The nanobody in this study covers a mixed surface of the bacterial toxin YoeB: an acidic stretch of helix, hydrophobic side chains on strands and an adjoining loop, and the aromatic C-terminal tail.

Target sequence: MKISFLEDGWHDYLYWQTQDKKTLKRINQIIKDIQRNPFDGIGKPEPLKFDLSGLWSRRINQEHRLIYQVLDNEIIIIQCRYHY

Starting nanobody: QVQLVESGGGLVQAGDSLRLSCAASGRTYRIYNMAWFRQAPGKEREFVAAINLITGSTYYADSVRGRFTISKDNAKNTVNLRMNSLKSEDTAIYYCAASTKLGLSDYSNESSWDYWGQGTQVTVSS

Co-folded model of the target and the binder:
């Protein structure tokens, strides 16, 4: 399964690489888990609602969420910093 | 800082069409929503249309639904407003706005929008 980052998602990922490697390790675990099963697993997977319908969320920690979209054989990481 | 630049305004006749464009530049990190507002002389600024740049969802004020279309441009962080069947009531300064929130609860509330352009005049003569 292909993993793609939108520009902001990649910007967030690089932020963690320089600022908090513990959080980056958590993000990497979440991405691996999404590749295995996009709709179930660690971080309390939840479909988003209303104007965000079609997007999914995984909990990085209390403050931060990883937001992604599931396409045919592709996962797009939209953001992985802050809450939506 | 983010700069929003509107273009495409002008003088047209009632019934004509016009296309406005807005480009966001500078630090456009997390610009997820863009919108158009307008202000007619002597009136408060009012919501016209918005688009979520991630999901493509669009929202319209009742006064323009069916006549105006907001869409993403091929250029990054750029949106267009196609205005058809223009009426004299559409005469206003049209402002572009942008938001860094992924989703908004109230598109018509000015406080939902973080960045604003300087506006472009649209005048519809009868």

Every gain, loss or tie described here is a computed estimate rather than a measurement, as is every structure. All mutations are in the nanobody. Each design is built on and compared with the current lead, which is replaced only where stated.

## Design 1

Problem: Ser57 in CDR2 grazes YoeB's Asp51, while Leu102 in CDR3 nestles against its Leu52, Ile67 and Tyr84. What is the verdict on S57R/L102Q?

Solution: Strongly detrimental, by prediction, with no reliable binding pose. Polar glutamine probably suits the hydrophobic patch poorly, though the bulky arginine may also contribute.

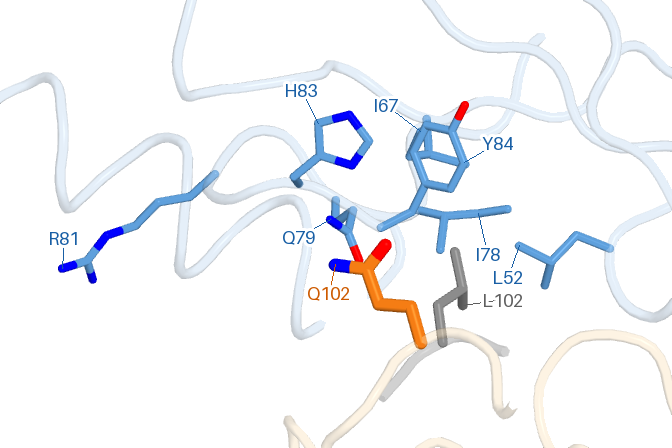
L102Q overlaid on the earlier pose near YoeB's Leu52, Ile67 and Tyr84, with the old side chain gray, the new one orange and target residues blue. Throughout, dashed lines are the polar contacts of just the one model drawn; the text follows the consensus of the predictions, so the two can differ.

## Design 2

Problem: Neither Gly56 in CDR2 nor Ser112 in CDR3 touches the target steadily. How does G56T/S112N compare with the current lead?

Solution: It probably matches it. The new residues make no lasting contact either, which may explain the tie.

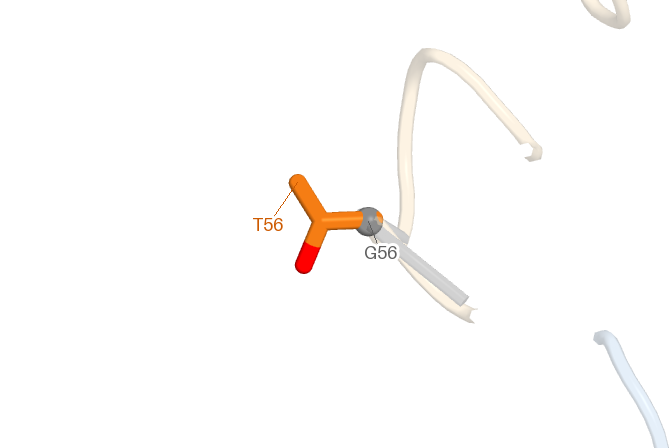
G56T, with no target residue near enough to draw.

## Design 3

Problem: In CDR3, Gly103 brushes YoeB's Asp51 and Leu52, and the backbone of Leu104 hydrogen-bonds to that aspartate. Which way does binding move with G103D/L104Y?

Solution: Predicted binding stays about flat. Asp103 rests against target Tyr84, and the nanobody's Arg30 and Ile54 gain contacts, but its positions 104 and 107 lose their hydrogen bonds to target Asp51. Gains and losses may cancel.

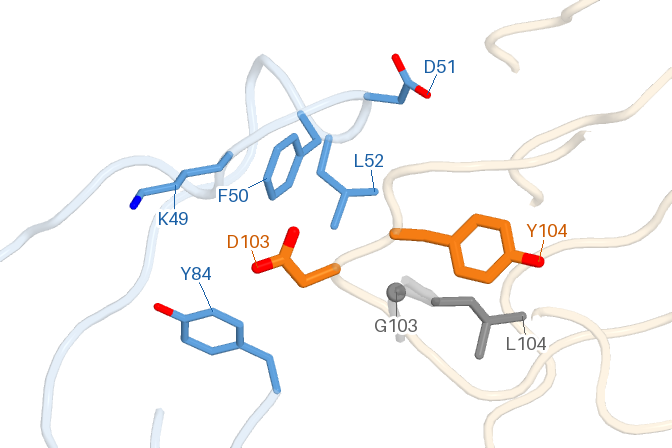
G103D/L104Y beside YoeB's Phe50, Asp51, Leu52 and Tyr84.

## Design 4

Problem: In CDR1, Tyr29 lies against YoeB's Asp8 and His11 and hydrogen-bonds to its Asp12. Neighbouring Arg30 makes backbone-mediated hydrogen bonds with target Asp8 and Arg81 and leans on Tyr82. What does Y29I/R30K do to complex formation?

Solution: It is predicted to be disfavoured, and the pose becomes uncertain. The positive charge survives, so losing the aromatic ring or arginine's particular shape may be responsible.

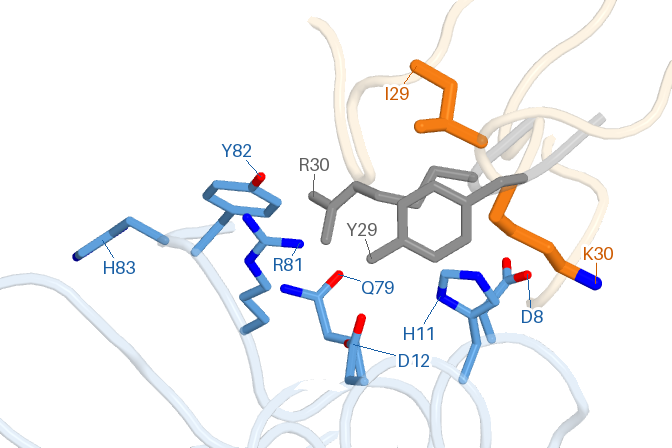
Y29I/R30K overlaid on the earlier pose near YoeB's Asp8, His11, Asp12 and Tyr82.

## Design 5

Problem: Tyr29 sits on the target helix, where Tyr32, also in CDR1, touches and hydrogen-bonds to YoeB's Asp8. Does Y29H/Y32L help or hurt?

Solution: It is expected to hurt. No dependable pose emerges, but two smaller side chains plausibly cover the helix less well.

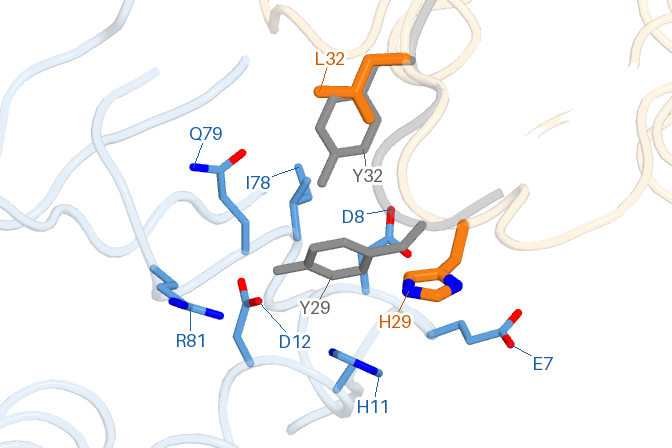
Y29H/Y32L overlaid on the earlier pose near YoeB's Asp8, His11 and Asp12.

## Design 6

Problem: Tyr29 hydrogen-bonds to target Asp12, whereas Ile31 in CDR1 has no steady partner. What is the verdict on Y29F/I31V?

Solution: Detrimental in the prediction, with the new contacts unresolved. Phenylalanine keeps the ring without the hydroxyl, which may matter on an acidic helix, although valine could instead unsettle the loop.

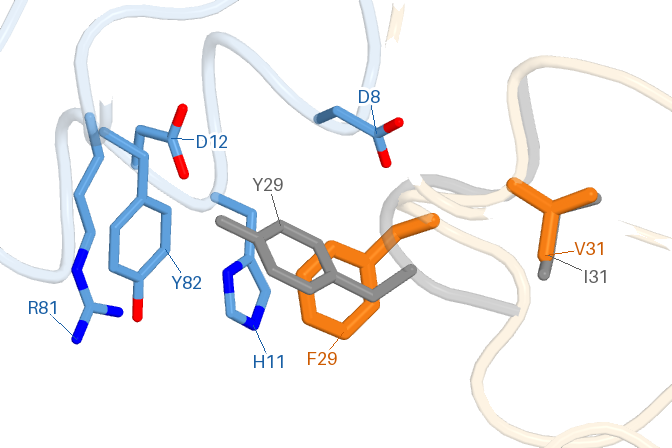
Y29F/I31V overlaid on the earlier pose near YoeB's Asp8, His11 and Asp12.

## Design 7

Problem: Tyr29 covers YoeB's Asp8 and His11, and Ile54 in CDR2 meets its Ile78. How does Y29N/I54V compare with the current lead?

Solution: It probably underperforms, and cannot be placed reliably. Both side chains shrink, but losing the tyrosine ring is the more drastic change and the likelier cause.

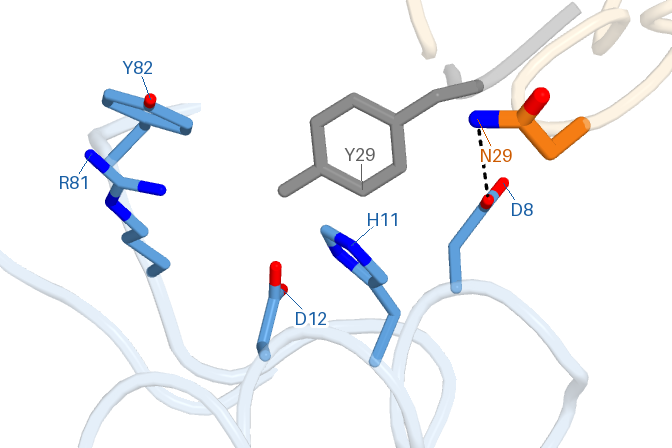
Y29N beside YoeB's Asp8, His11 and Asp12.

## Design 8

Problem: In CDR2, Thr55 rests on target Leu55, and Ser57 just reaches target Asp51. Which way does binding move with T55S/S57T?

Solution: Sharply downward, as modelled, leaving no trustworthy pose. Removing a methyl group at 55 may cost hydrophobic contact, while adding one at 57 may crowd the interface.

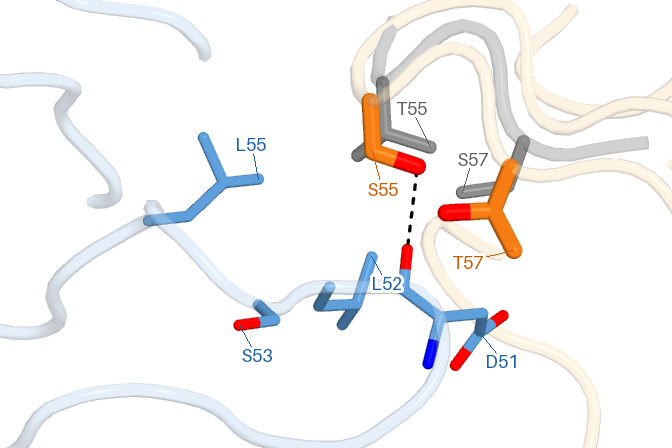
T55S/S57T beside YoeB's Asp51, Leu52 and Leu55.

## Design 9

Problem: Ile54 contacts target Ile78, while Trp113 in CDR3 has no regular contact with YoeB. What does I54L/W113Y do to complex formation?

Solution: It is predicted to be disfavoured. With the pose in doubt, contacts offer no explanation. Leucine's different branching might fit poorly, or the tryptophan might support CDR3.

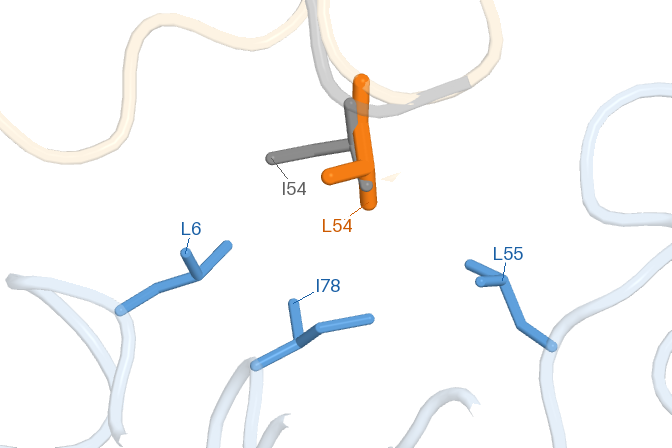
I54L beside YoeB's Leu6, Leu55 and Ile78.

## Design 10

Problem: Ser57 makes only glancing contact with target Asp51. Does S57G help or hurt?

Solution: It helps predicted binding, and S57G is carried forward in the current lead. Gly57 has no steady target contact, so contacts do not explain the gain. Glycine may relieve crowding or let CDR2 turn more easily.

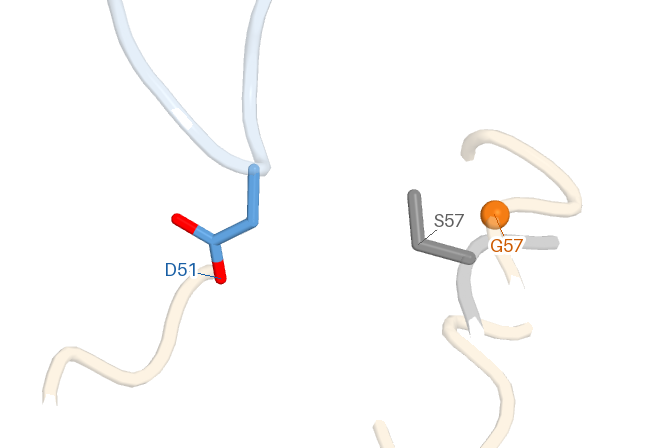
S57G beside YoeB's Asp51.

## Design 11

Problem: In CDR2, Asn52 skims YoeB's Asp51 and Leu52, and Gly57 lacks a partner. What is the verdict on N52Q/G57A?

Solution: Beneficial, by prediction, and both mutations join the current lead. Gln52 now presses on target Leu52, and Ala57 on target Asp51. The nanobody's Thr55 adds contact with that leucine and a hydrogen bond to that aspartate's backbone, while its Tyr32 gains one to target Gln79. Longer reach at 52 and a small methyl at 57 may together seat the loop more snugly.

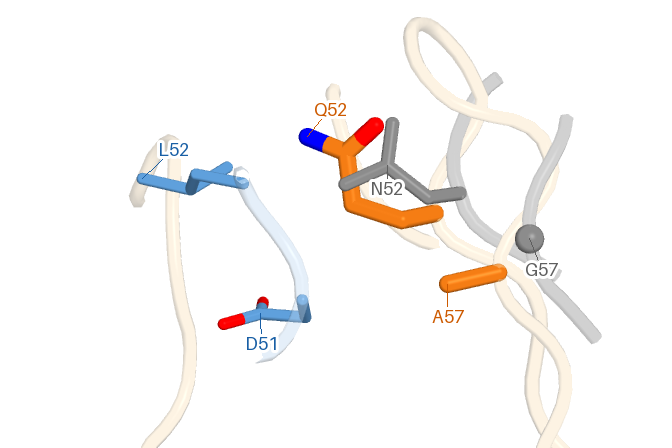
N52Q/G57A beside YoeB's Asp51 and Leu52.

## Design 12

Problem: Tyr32 hydrogen-bonds to YoeB's Asp8 and Gln79, and Leu102 occupies the hydrophobic patch. How does Y32F/L102P compare with the current lead?

Solution: It probably falls far short, and no convincing pose appears. Phenylalanine lacks the hydrogen-bonding hydroxyl, and proline has less reach and constrains the backbone. Either could be costly.

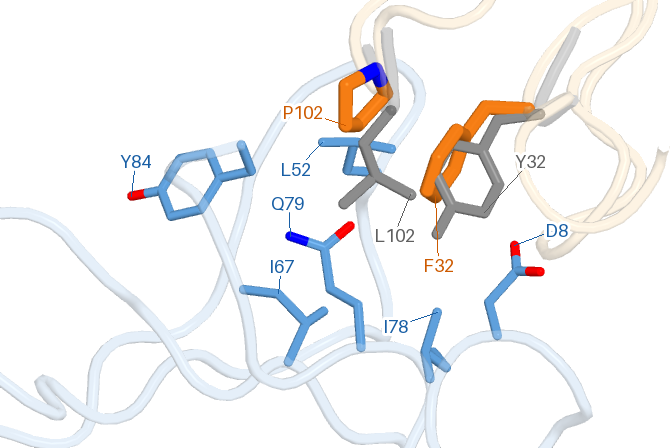
Y32F/L102P overlaid on the earlier pose near YoeB's Asp8, Leu52, Gln79 and Tyr84.

## Design 13

Problem: Leu102 sits against YoeB's Leu52, Ile67 and Tyr84, with Gly103 lightly touching its Asp51 and Leu52. Which way does binding move with L102R/G103S?

Solution: Steeply downward in the prediction, with no settled pose. Placing a charge against hydrophobic residues is the likely cost, though serine's share is unknown.

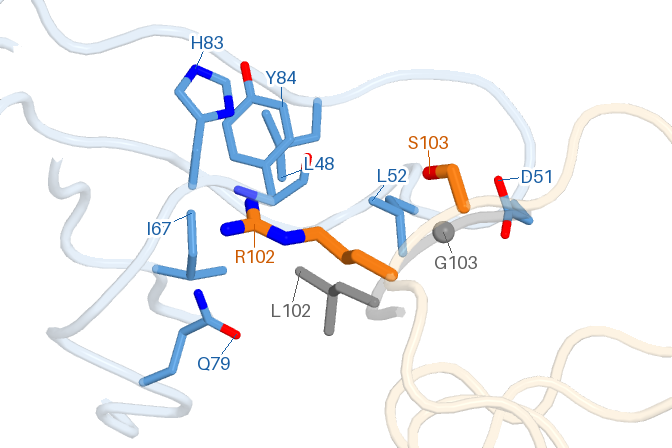
L102R/G103S overlaid on the earlier pose near YoeB's Leu52, Ile67 and Tyr84.

## Design 14

Problem: Arg30 currently hydrogen-bonds to YoeB's Gln79 and, through its backbone, Asp8, while leaning on target Tyr82. What does R30H do to complex formation?

Solution: It is predicted to be essentially unaffected. His30 hydrogen-bonds to target Asp8. The nanobody's Tyr29 shifts from target Asp8 to Glu7, and its Tyr29 and Tyr32 lose their respective bonds to target Asp12 and Gln79. CDR1 apparently has more than one workable arrangement.

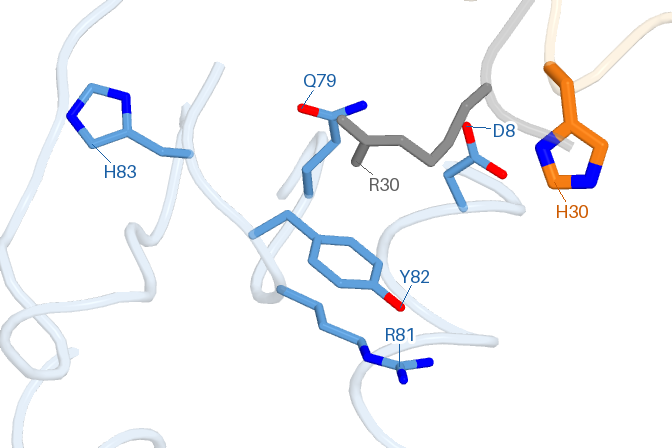
R30H beside YoeB's Asp8, Gln79 and Tyr82.

## Design 15

Problem: Ile54 now touches both Leu55 and Ile78 of YoeB. Does I54V help or hurt?

Solution: Neither, as computed. Val54 keeps both contacts, so the extra carbon seems dispensable. This points toward Y29N as the trouble in Design 7, although the background differed.

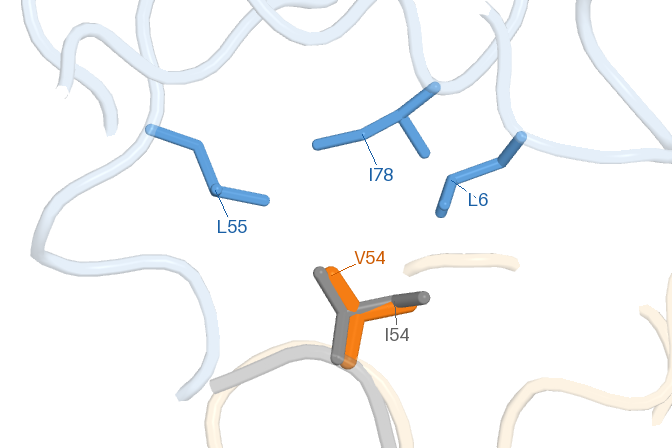
I54V beside YoeB's Leu6, Leu55 and Ile78.

## Design 16

Problem: Asn33 in CDR1 grazes target Asp51, and Tyr59 in CDR2 lies against it. What is the verdict on N33F/Y59W?

Solution: Highly detrimental to predicted binding. Both new rings contact the aspartate, and Arg30 gains a salt bridge to target Asp12. However, the nanobody's Gln52, Ala57 and Tyr107 lose their packing against YoeB's Asp51–Leu52 loop. The added bulk may displace these neighbours.

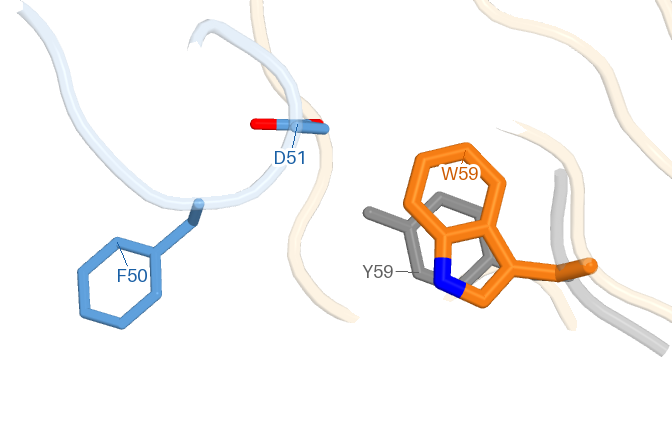
Y59W beside YoeB's Phe50 and Asp51.

## Design 17

Problem: Leu102 covers the hydrophobic patch, and the backbone of Leu104 hydrogen-bonds to target Asp51. How does L102P/L104F compare with the current lead?

Solution: It probably does far worse, and its placement is unclear. Proline at 102 again accompanies a large loss, suggesting poorer packing or a distorted CDR3, though it is never tested alone.

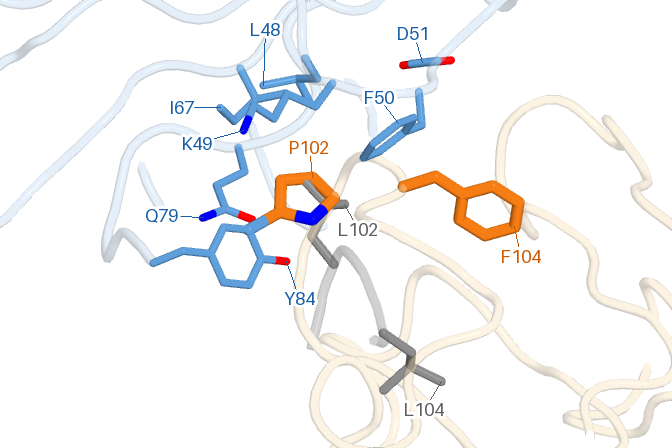
L102P/L104F beside YoeB's Phe50, Asp51, Ile67 and Tyr84.

## Design 18

Problem: In CDR3, Gly103 brushes YoeB's Asp51 and Leu52, while Tyr107 touches and hydrogen-bonds to that aspartate. Which way does binding move with G103A/Y107K?

Solution: Upward, by prediction, and both mutations enter the current lead. Ala103 meets target Tyr84, and Lys107 forms a salt bridge with target Asp51. That aspartate gains contact with the nanobody's Gln52 but loses its bond to the Leu104 backbone. Charge pairing and added packing plausibly outweigh the loss, though their shares cannot be separated.

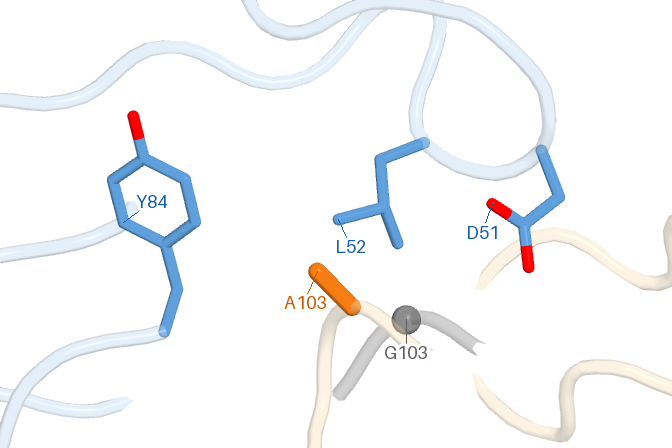
G103A beside YoeB's Asp51, Leu52 and Tyr84.

## Design 19

Problem: Arg30 engages YoeB's Asp8, Arg81 and Tyr82, and Leu102 its Leu52, Ile67 and Tyr84. What does R30G/L102H do to complex formation?

Solution: It is predicted to be strongly disfavoured, with no credible pose. Glycine removes a contacting side chain, and polar histidine is probably a poor substitute for leucine.

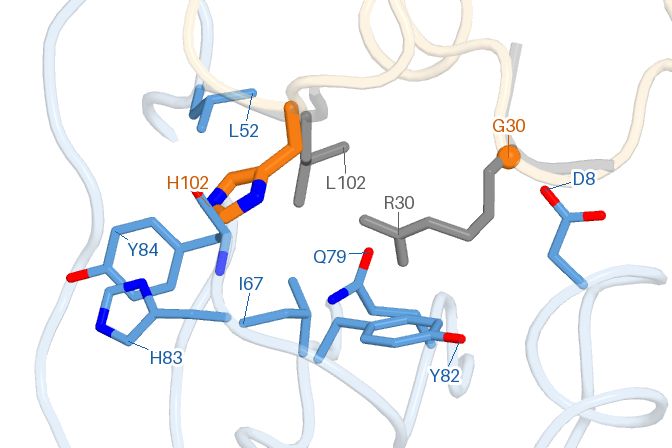
R30G/L102H overlaid on the earlier pose near YoeB's Asp8, Leu52, Tyr82 and Tyr84.

## What YoeB wants from a binder

The best overall is Design 18, which carries N52Q/S57A/G103A/Y107K. It is predicted to bind far better than the starting nanobody, with a confidently modelled interface.

Final sequence: QVQLVESGGGLVQAGDSLRLSCAASGRTYRIYNMAWFRQAPGKEREFVAAIQLITGATYYADSVRGRFTISKDNAKNTVNLRMNSLKSEDTAIYYCAASTKLALSDKSNESSWDYWGQGTQVTVSS

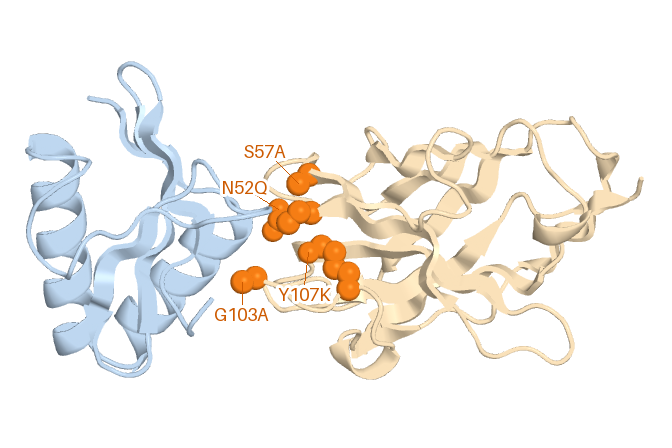
The final complex, with YoeB pale blue, the nanobody pale orange and side chains that differ from the start as orange spheres.

The predictions favour leucine at 102 against YoeB's Leu52, Ile67 and Tyr84, and tyrosines at 29 and 32 on its acidic helix. Every design replacing one of these fares worse, though always alongside a second mutation. Around target Asp51 and Leu52, they favour the nanobody's Gln52 and Thr55, a very small residue at 57, and a positive Lys107 together with Ala103, which reaches target Tyr84. Position 30 accepts arginine or histidine, and position 54 isoleucine or valine.

The predictions argue against polar residues, charges or proline at 102, side chains larger than serine at 57, and added aromatic bulk at 33 and 59 together.